Sequence changes in a minibinder against ribosomal protein bS6

The target is bS6 from Oenococcus, a protein of the small ribosomal subunit. The site covers the face and one edge of its β-sheet, with adjoining helices and loops.

Target sequence: MANYELTYIVRPDLDKDAKAALVTRFDSILSDNGAKIDKSEDWDTRRFAYEINNYRQGTYHIVTFSSEDEKAVNEFDRLAKISGDILRHMIVAVDLEKLADAHAKQAAATQRAAERRAQREAERNAAQAQSSASNQARTAATTSGK

Starting binder, 77 residues: GEVDTRFPLGEGIYLSQPVPAAELERFLRRARLFRDLVRRALEEGRPPSEAESYREARFALLALVDDEEFRRLLAAR

Folding the sequences together gives this model.
């Protein structure tokens, strides 16, 4: 099981209905291939630093979904490369089991580091208290030594 | 042609983006910086998507902004 964040750029010169049909078609490609879509939404139209296929800007679309295998992402990739309407795409994939394992290891390490700091602080405070007590004993002995 | 990429961002996390071969070196430089953003979020126990700079970094990876602008986006508070 993995979570996917798919970002793709649509050519800016599609009318509203053509754009909506494109998004619906590619959402269906994902869901027909095992994806459970959480969110499919437009982001901004942005200018590129460099031309992409003679376009200087494009509209970003974001899909978040989960899937048990890579079938949906692979089919999206194949069809997006064939489509003249999708200029670029990228996928960030998160394996939920591996991420949970990594997070658990980090939390344990953070807890151990905090415990070591607290132990060092306690040892430092005890050493200061011992030093203060020794100084008071020395001072008291000097005063009472008639 | 395009080169398929699978760039590791952390344990269990990868970035995949087909890029023209001429753009591969630039992609790798930016992917490394993006990995730093993701790693920081994980060290803080947060989903990377909660960082505002994460959204802008995704735009920047696809929009081909220059490297200085990309670094500024990732350093933004």
């Amino acid at each position: 099981m993995a979570n996917y964040e798919l970002t793709y750029i649509v050519r800016p010169d599609l009318d509203k209905d053509a754009k909506a049909a494109l998004v619906t078609r590619f959402d269906s490609i994902l869901s027909d291939n095992g994806a459970k879509i959480d969110k499919s939404e437009d982001w901004d139209t942005r200018r590129f630093a460099y031309e992409i296929n003679n376009y200087r800007q494009g509209t970003y679309h974001i899909v978040t979904f989960s899937s048990e295998d890579e079938k949906a992402v692979n089919e999206f990739d194949r069809l997006a490369k064939i489509s003249g309407d999708i200029l670029r795409h990228m996928i960030v994939a998160v394996d939920l089991e591996k991420l949970a394992d990594a997070h658990a290891k980090q939390a344990a390490a953070t807890q151990r580091a905090a415990e070591r700091r607290a132990q060092r602080e306690a040892e430092r405070n005890a050493a200061q208290a011992q030093s203060s007590a020794s100084n008071q004993a020395r001072t008291a002995a000097t005063t009472s030594g008639k | 042609g395009e080169v398929d990429t699978r760039f590791p961002l952390g344990e269990g996390i990868y970035l995949s983006q087909p890029v023209p071969a001429a753009e591969l070196e630039r992609f790798l430089r930016r992917a490394r910086l993006f990995r730093d953003l993701v790693r920081r979020a994980l060290e803080e126990g947060r989903p990377p998507s909660e960082a505002e700079s994460y959204r802008e970094a995704r735009f920047a990876l696809l929009a081909l902004v220059d490297d200085e602008e990309f670094r500024r986006l990732l350093a933004a508070r």

All structures are computed, and the effect of each change is inferred from how a prediction model scores the interface, with nothing measured. Initially, the binder's second strand pairs with target I91 and A93, while its second helix lies across target W43, Y60 and M90. Each candidate is made from, and compared with, the best design so far, called the parent.

R58L is predicted to be very harmful. In the parent, R58 on the binder's second helix forms a salt bridge with target E5 and rests against W43 and M90. Leucine cannot keep the charge pair, which may matter, but the model places this candidate too uncertainly to show new contacts.

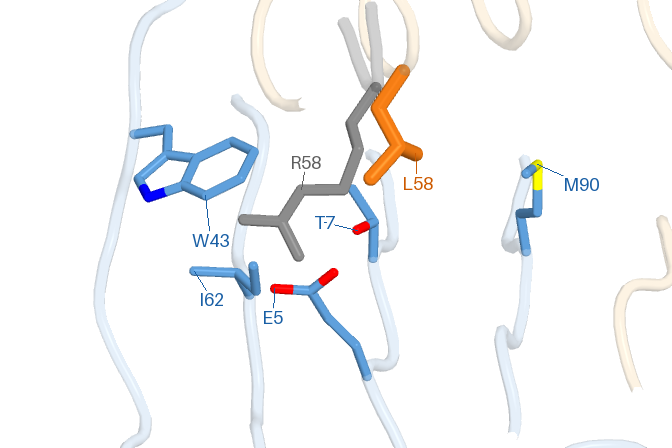
R58L near target E5, W43 and M90, with the old side chain gray, the new one orange and target residues blue. Throughout, dashed lines are the polar contacts of just the one model drawn; only those that persist from model to model count as bonds in the text.

Y14E/Q17I/G45D/R58V is superior by the score and becomes the parent. Binder V58 gives up the salt bridge but touches target T7 as well as W43 and M90. On the binder strand, I17 keeps the contact with target M90, while E14 retains only backbone pairing with target A93. Binder D45, in a loop, has no stable partner. Better nonpolar packing around target M90, which binder F34 now reaches, may explain the gain, though no single change can be credited.

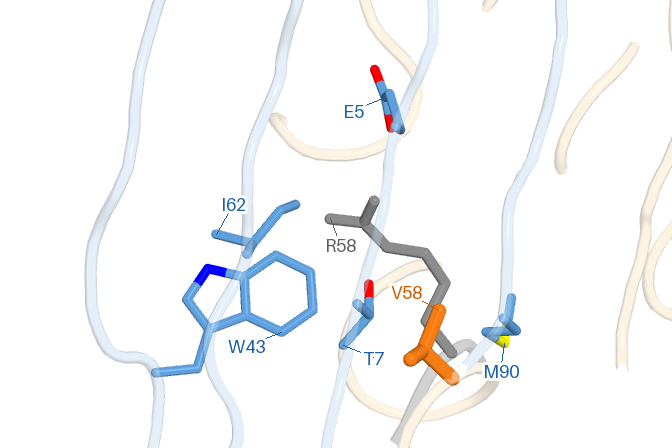
R58V among target E5, T7, W43 and M90.

L15M/E56K/L61I/L64I is far inferior by the score and yields no reliable complex. The parent's three leucines contact target M90 or R88, and its E56 pairs with target R46. Lysine would face that arginine with a like charge, one plausible cause among several.

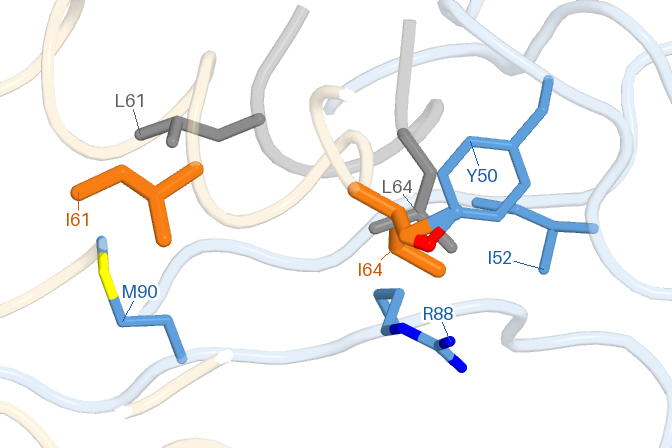
L64I and L61I with target Y50, I52, R88 and M90.

V58M on its own is predicted to do great harm. Methionine keeps target M90 and reaches V92, but leaves T7 and W43. The short, branched valine apparently fits this part of the sheet better than a long, flexible nonpolar chain does.

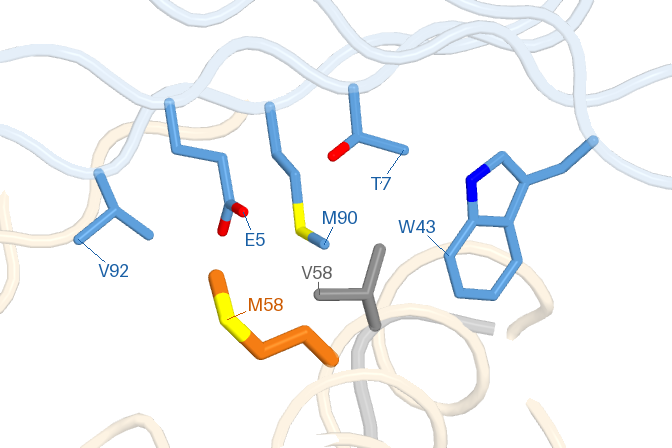
V58M beside target T7, W43, M90 and V92.

For D4Q/G12L/L15T/F59D, the prediction is again severe harm, and the binder's placement is unresolved. Parent F59 lies against target R46 and Y60, L15 against target M90, and D4 pairs with target K81. Losing this nonpolar surface and charge could be costly, as could adding bulk at binder G12, whose backbone bonds to target D95.

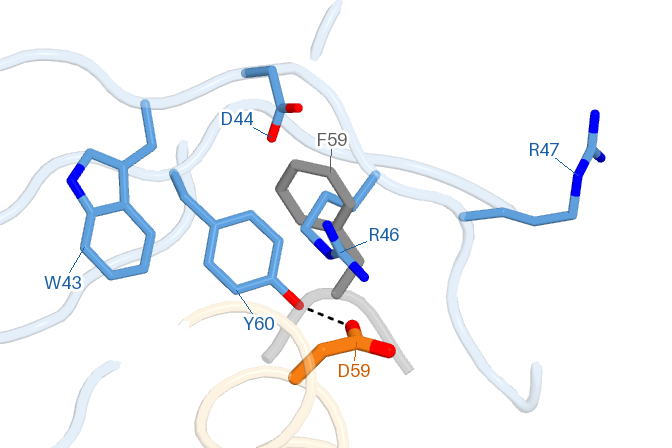
F59D near target W43, R46 and Y60.

S49H is predicted to be harmless but about neutral, and is not kept. Both residues hydrogen-bond to target E5 from a binder loop. Histidine also bonds to target K39 and lies against W43, I62 and T64, yet the added contacts bring no clear benefit.

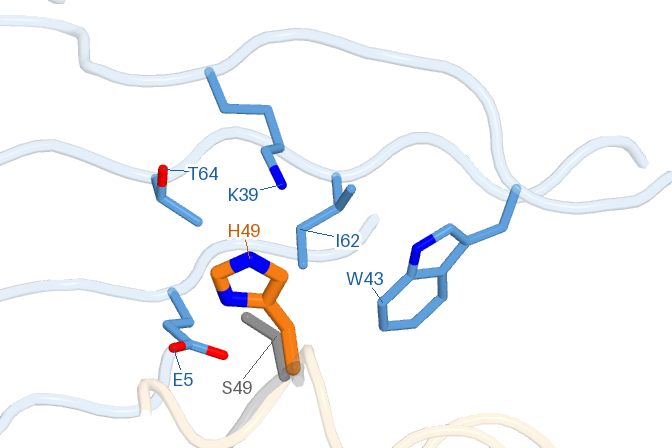
S49H with target E5, K39, W43, I62 and T64.

S16W is predicted to be helpful and is carried forward. Serine offers only backbone pairing with target I91. Tryptophan preserves this and lays its ring against target V73, N74 and I91. Covering this largely nonpolar patch between strand and helix probably outweighs the loss of the salt bridge from binder D4 to target K81.

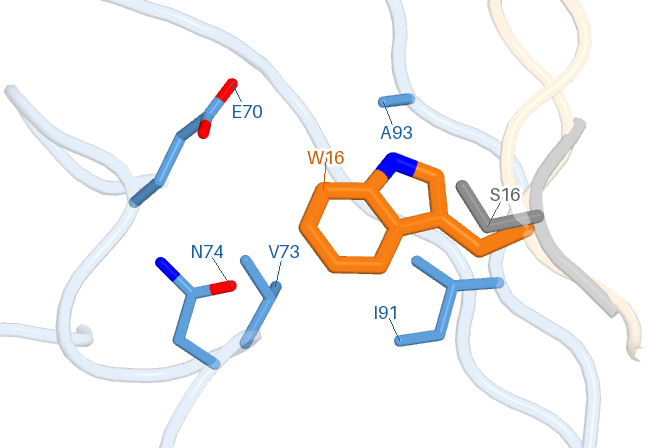
S16W beside target V73, N74 and I91.

By the score, W16S/S49Y/V58F/F59M is much inferior to the new parent. The binder shifts on the target, and the tryptophan's side-chain contacts disappear. Binder Y49 loses the hydrogen bonds to target E5, and F58, like methionine there, misses target T7 and W43. Binder M59 keeps the phenylalanine's partners, so the other changes seem likelier causes.

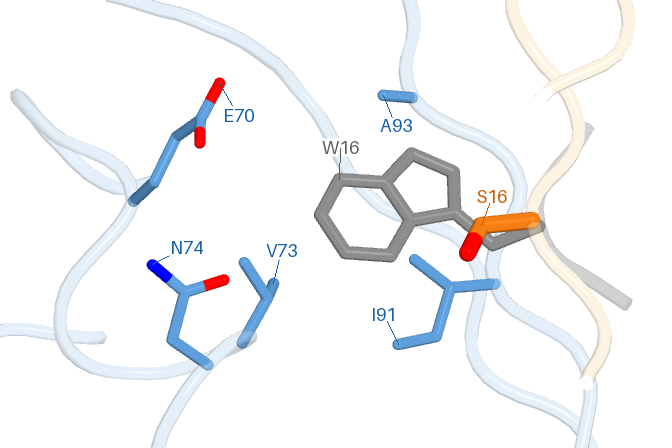
W16S beside target V73, N74 and I91.

R6K/E14N/P18D/V58L is predicted to be strongly harmful. Binder K6 keeps the salt bridge to target E70, N14 removes a like charge near it, and D18 settles against target K81 and H89. Binder L58, however, loses target W43. That agrees with the other large nonpolar residues tried at 58, although this candidate does not isolate the effect.

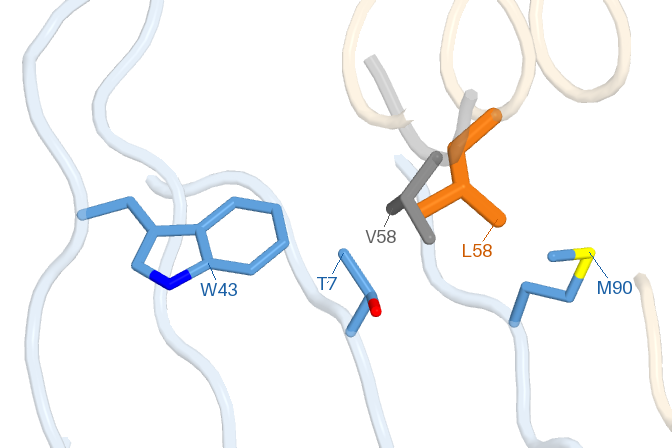
V58L among target T7, W43 and M90.

E14Y/W16R/F59L/L62A also scores as far inferior. Binder Y14 regains its hydrogen bond to target E70, and L59 holds the same neighbors as phenylalanine. Binder R16 bonds to target N74 but lacks the ring's packing, while A62 hardly reaches the pocket that leucine fills between target T7, I9, Y60, R88, H89 and M90. These two losses of buried surface probably dominate.

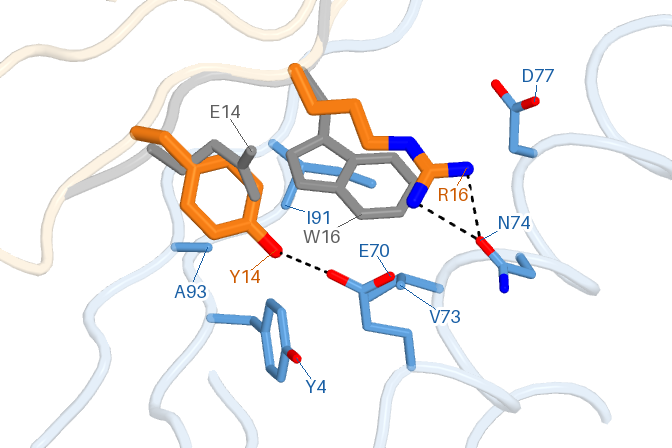
W16R and E14Y with target E70, N74, I91 and A93.

Great harm is predicted for E14W/Y54Q/E56S/F59Y, which gives no trustworthy arrangement of the chains. In the parent, Y54 bonds to target E5 and touches W43 and V92, while binder E56 and F59 both engage target R46. Disturbing these helix contacts together may be responsible, but an effect of tryptophan on the strand cannot be excluded.

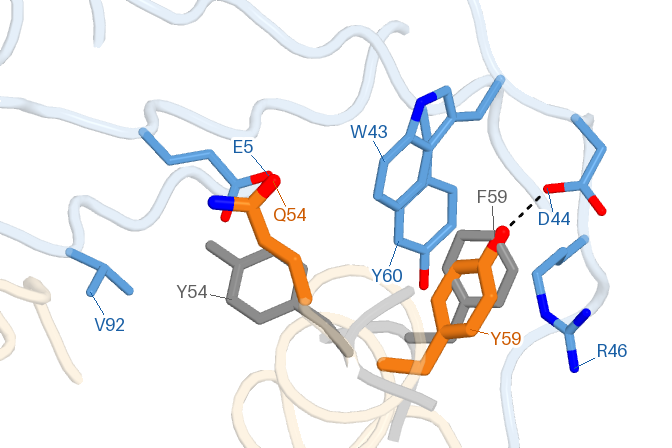
F59Y and Y54Q near target E5, W43, R46, Y60 and V92.

W16H/Y54N/L61Y/L62A is likewise far inferior by the score, with contacts too uncertain to read. It shrinks three binder side chains that cover target surface in the parent, and puts a bulkier ring where binder L61 meets target M90. Any of these could spoil the fit.

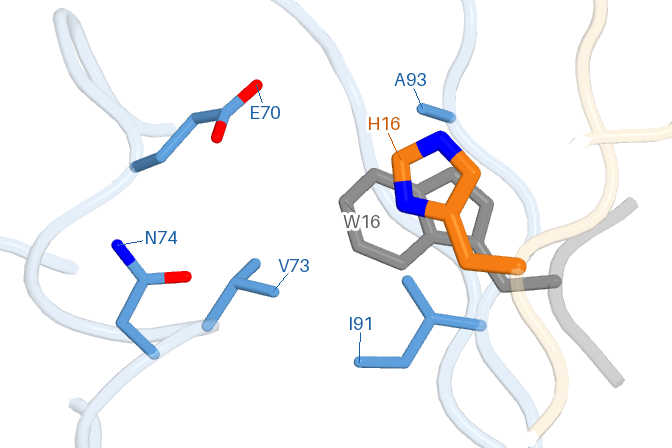
W16H beside target V73, N74 and I91.

E11D/S49Y/E52H/L62S is predicted to be highly harmful. Binder D11 still touches target A102, and position 52 has no lasting contact before or after. Binder Y49 loses target E5 and W43, while S62 keeps only a backbone hydrogen bond to target R88. A small polar side chain presumably leaves the leucine's pocket unfilled.

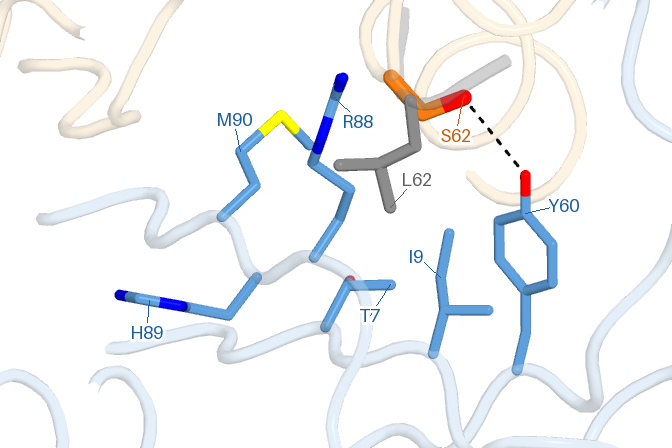
L62S among target T7, I9, Y60, R88, H89 and M90.

The reversion I17Q is inferior by the score, though less drastically. Both side chains contact target M90, but isoleucine is likely a better partner for methionine and also favors strand structure. Neighboring binder W16 loses its contact with target N74. The result suggests that Q17I contributes to the earlier combined gain.

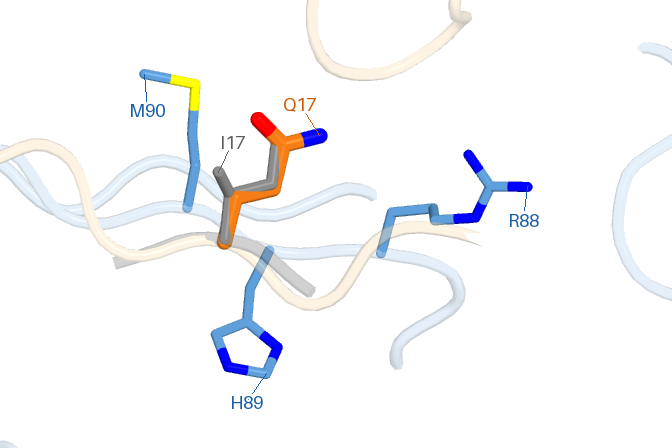
I17Q with target R88, H89 and M90.

F34Y/L61V/L62Y/A63K is predicted to be very harmful. Binder V61 keeps target M90 and K63 meets target Y50, but Y62 loses target T7, H89 and M90, suggesting that this pocket selects for shape as well as bulk. On the binder's first helix, Y34 only grazes target M90, whereas phenylalanine covers both M90 and V92.

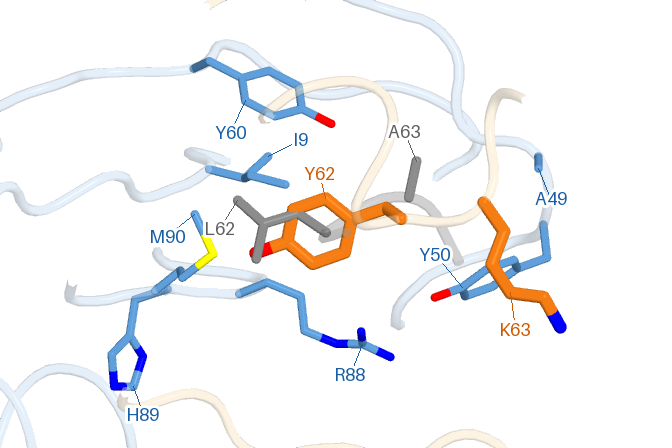
L62Y and A63K near target I9, Y50, Y60 and R88.

E11S/F34Y/P48N/F59M comes out much inferior by the score. Binder M59 retains the old contacts and adds target D44. However, binder S11 loosens from target A102, N48 leaves target E5, and Y34 has no consistent contact. The tyrosine hydroxyl may be poorly suited to the nonpolar surface of target M90 and V92, though it is never tested alone.

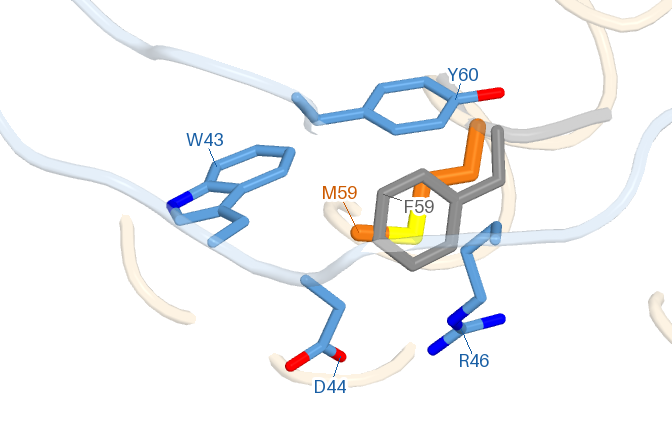
F59M with target W43, D44, R46 and Y60.

The best design carries Y14E/S16W/Q17I/G45D/R58V. It is far superior to the start by the score, and its interface is predicted with confidence.

Final sequence: GEVDTRFPLGEGIELWIPVPAAELERFLRRARLFRDLVRRALEEDRPPSEAESYREAVFALLALVDDEEFRRLLAAR

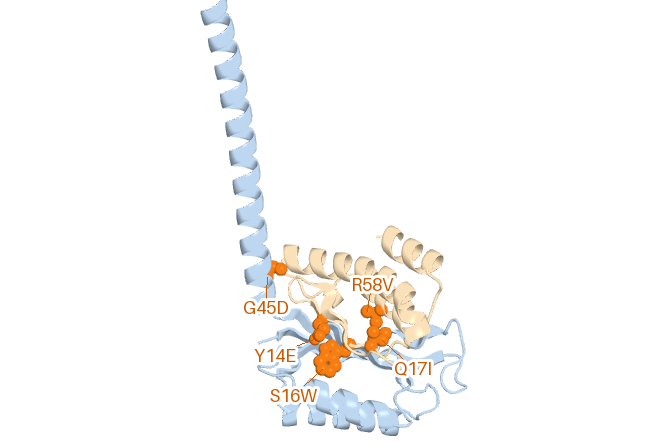
The final complex, with the target pale blue, the binder pale orange and side chains that differ from the start as orange spheres.

The predictions favor a binder that pairs its backbone with target I91, A93 and D95 and covers the adjoining sheet with closely fitting nonpolar side chains. Single changes support tryptophan at binder position 16 against target V73, N74 and I91, isoleucine at 17 against target M90, and compact valine at 58 between target T7, W43 and M90. Evidence from combined changes, which is less direct, favors keeping binder L62 in its pocket, F34 over target M90 and V92, and Y54 and F59 around target W43. Polar contacts surround this core, with binder S49 and Y54 bonding to target E5, E56 pairing with target R46, and R6 with target E70. The predictions argue against larger nonpolar residues at binder position 58 and glutamine at 17, and more tentatively against small or aromatic residues at 62, tyrosine at 34 or 49, and removing the negative charge at 56.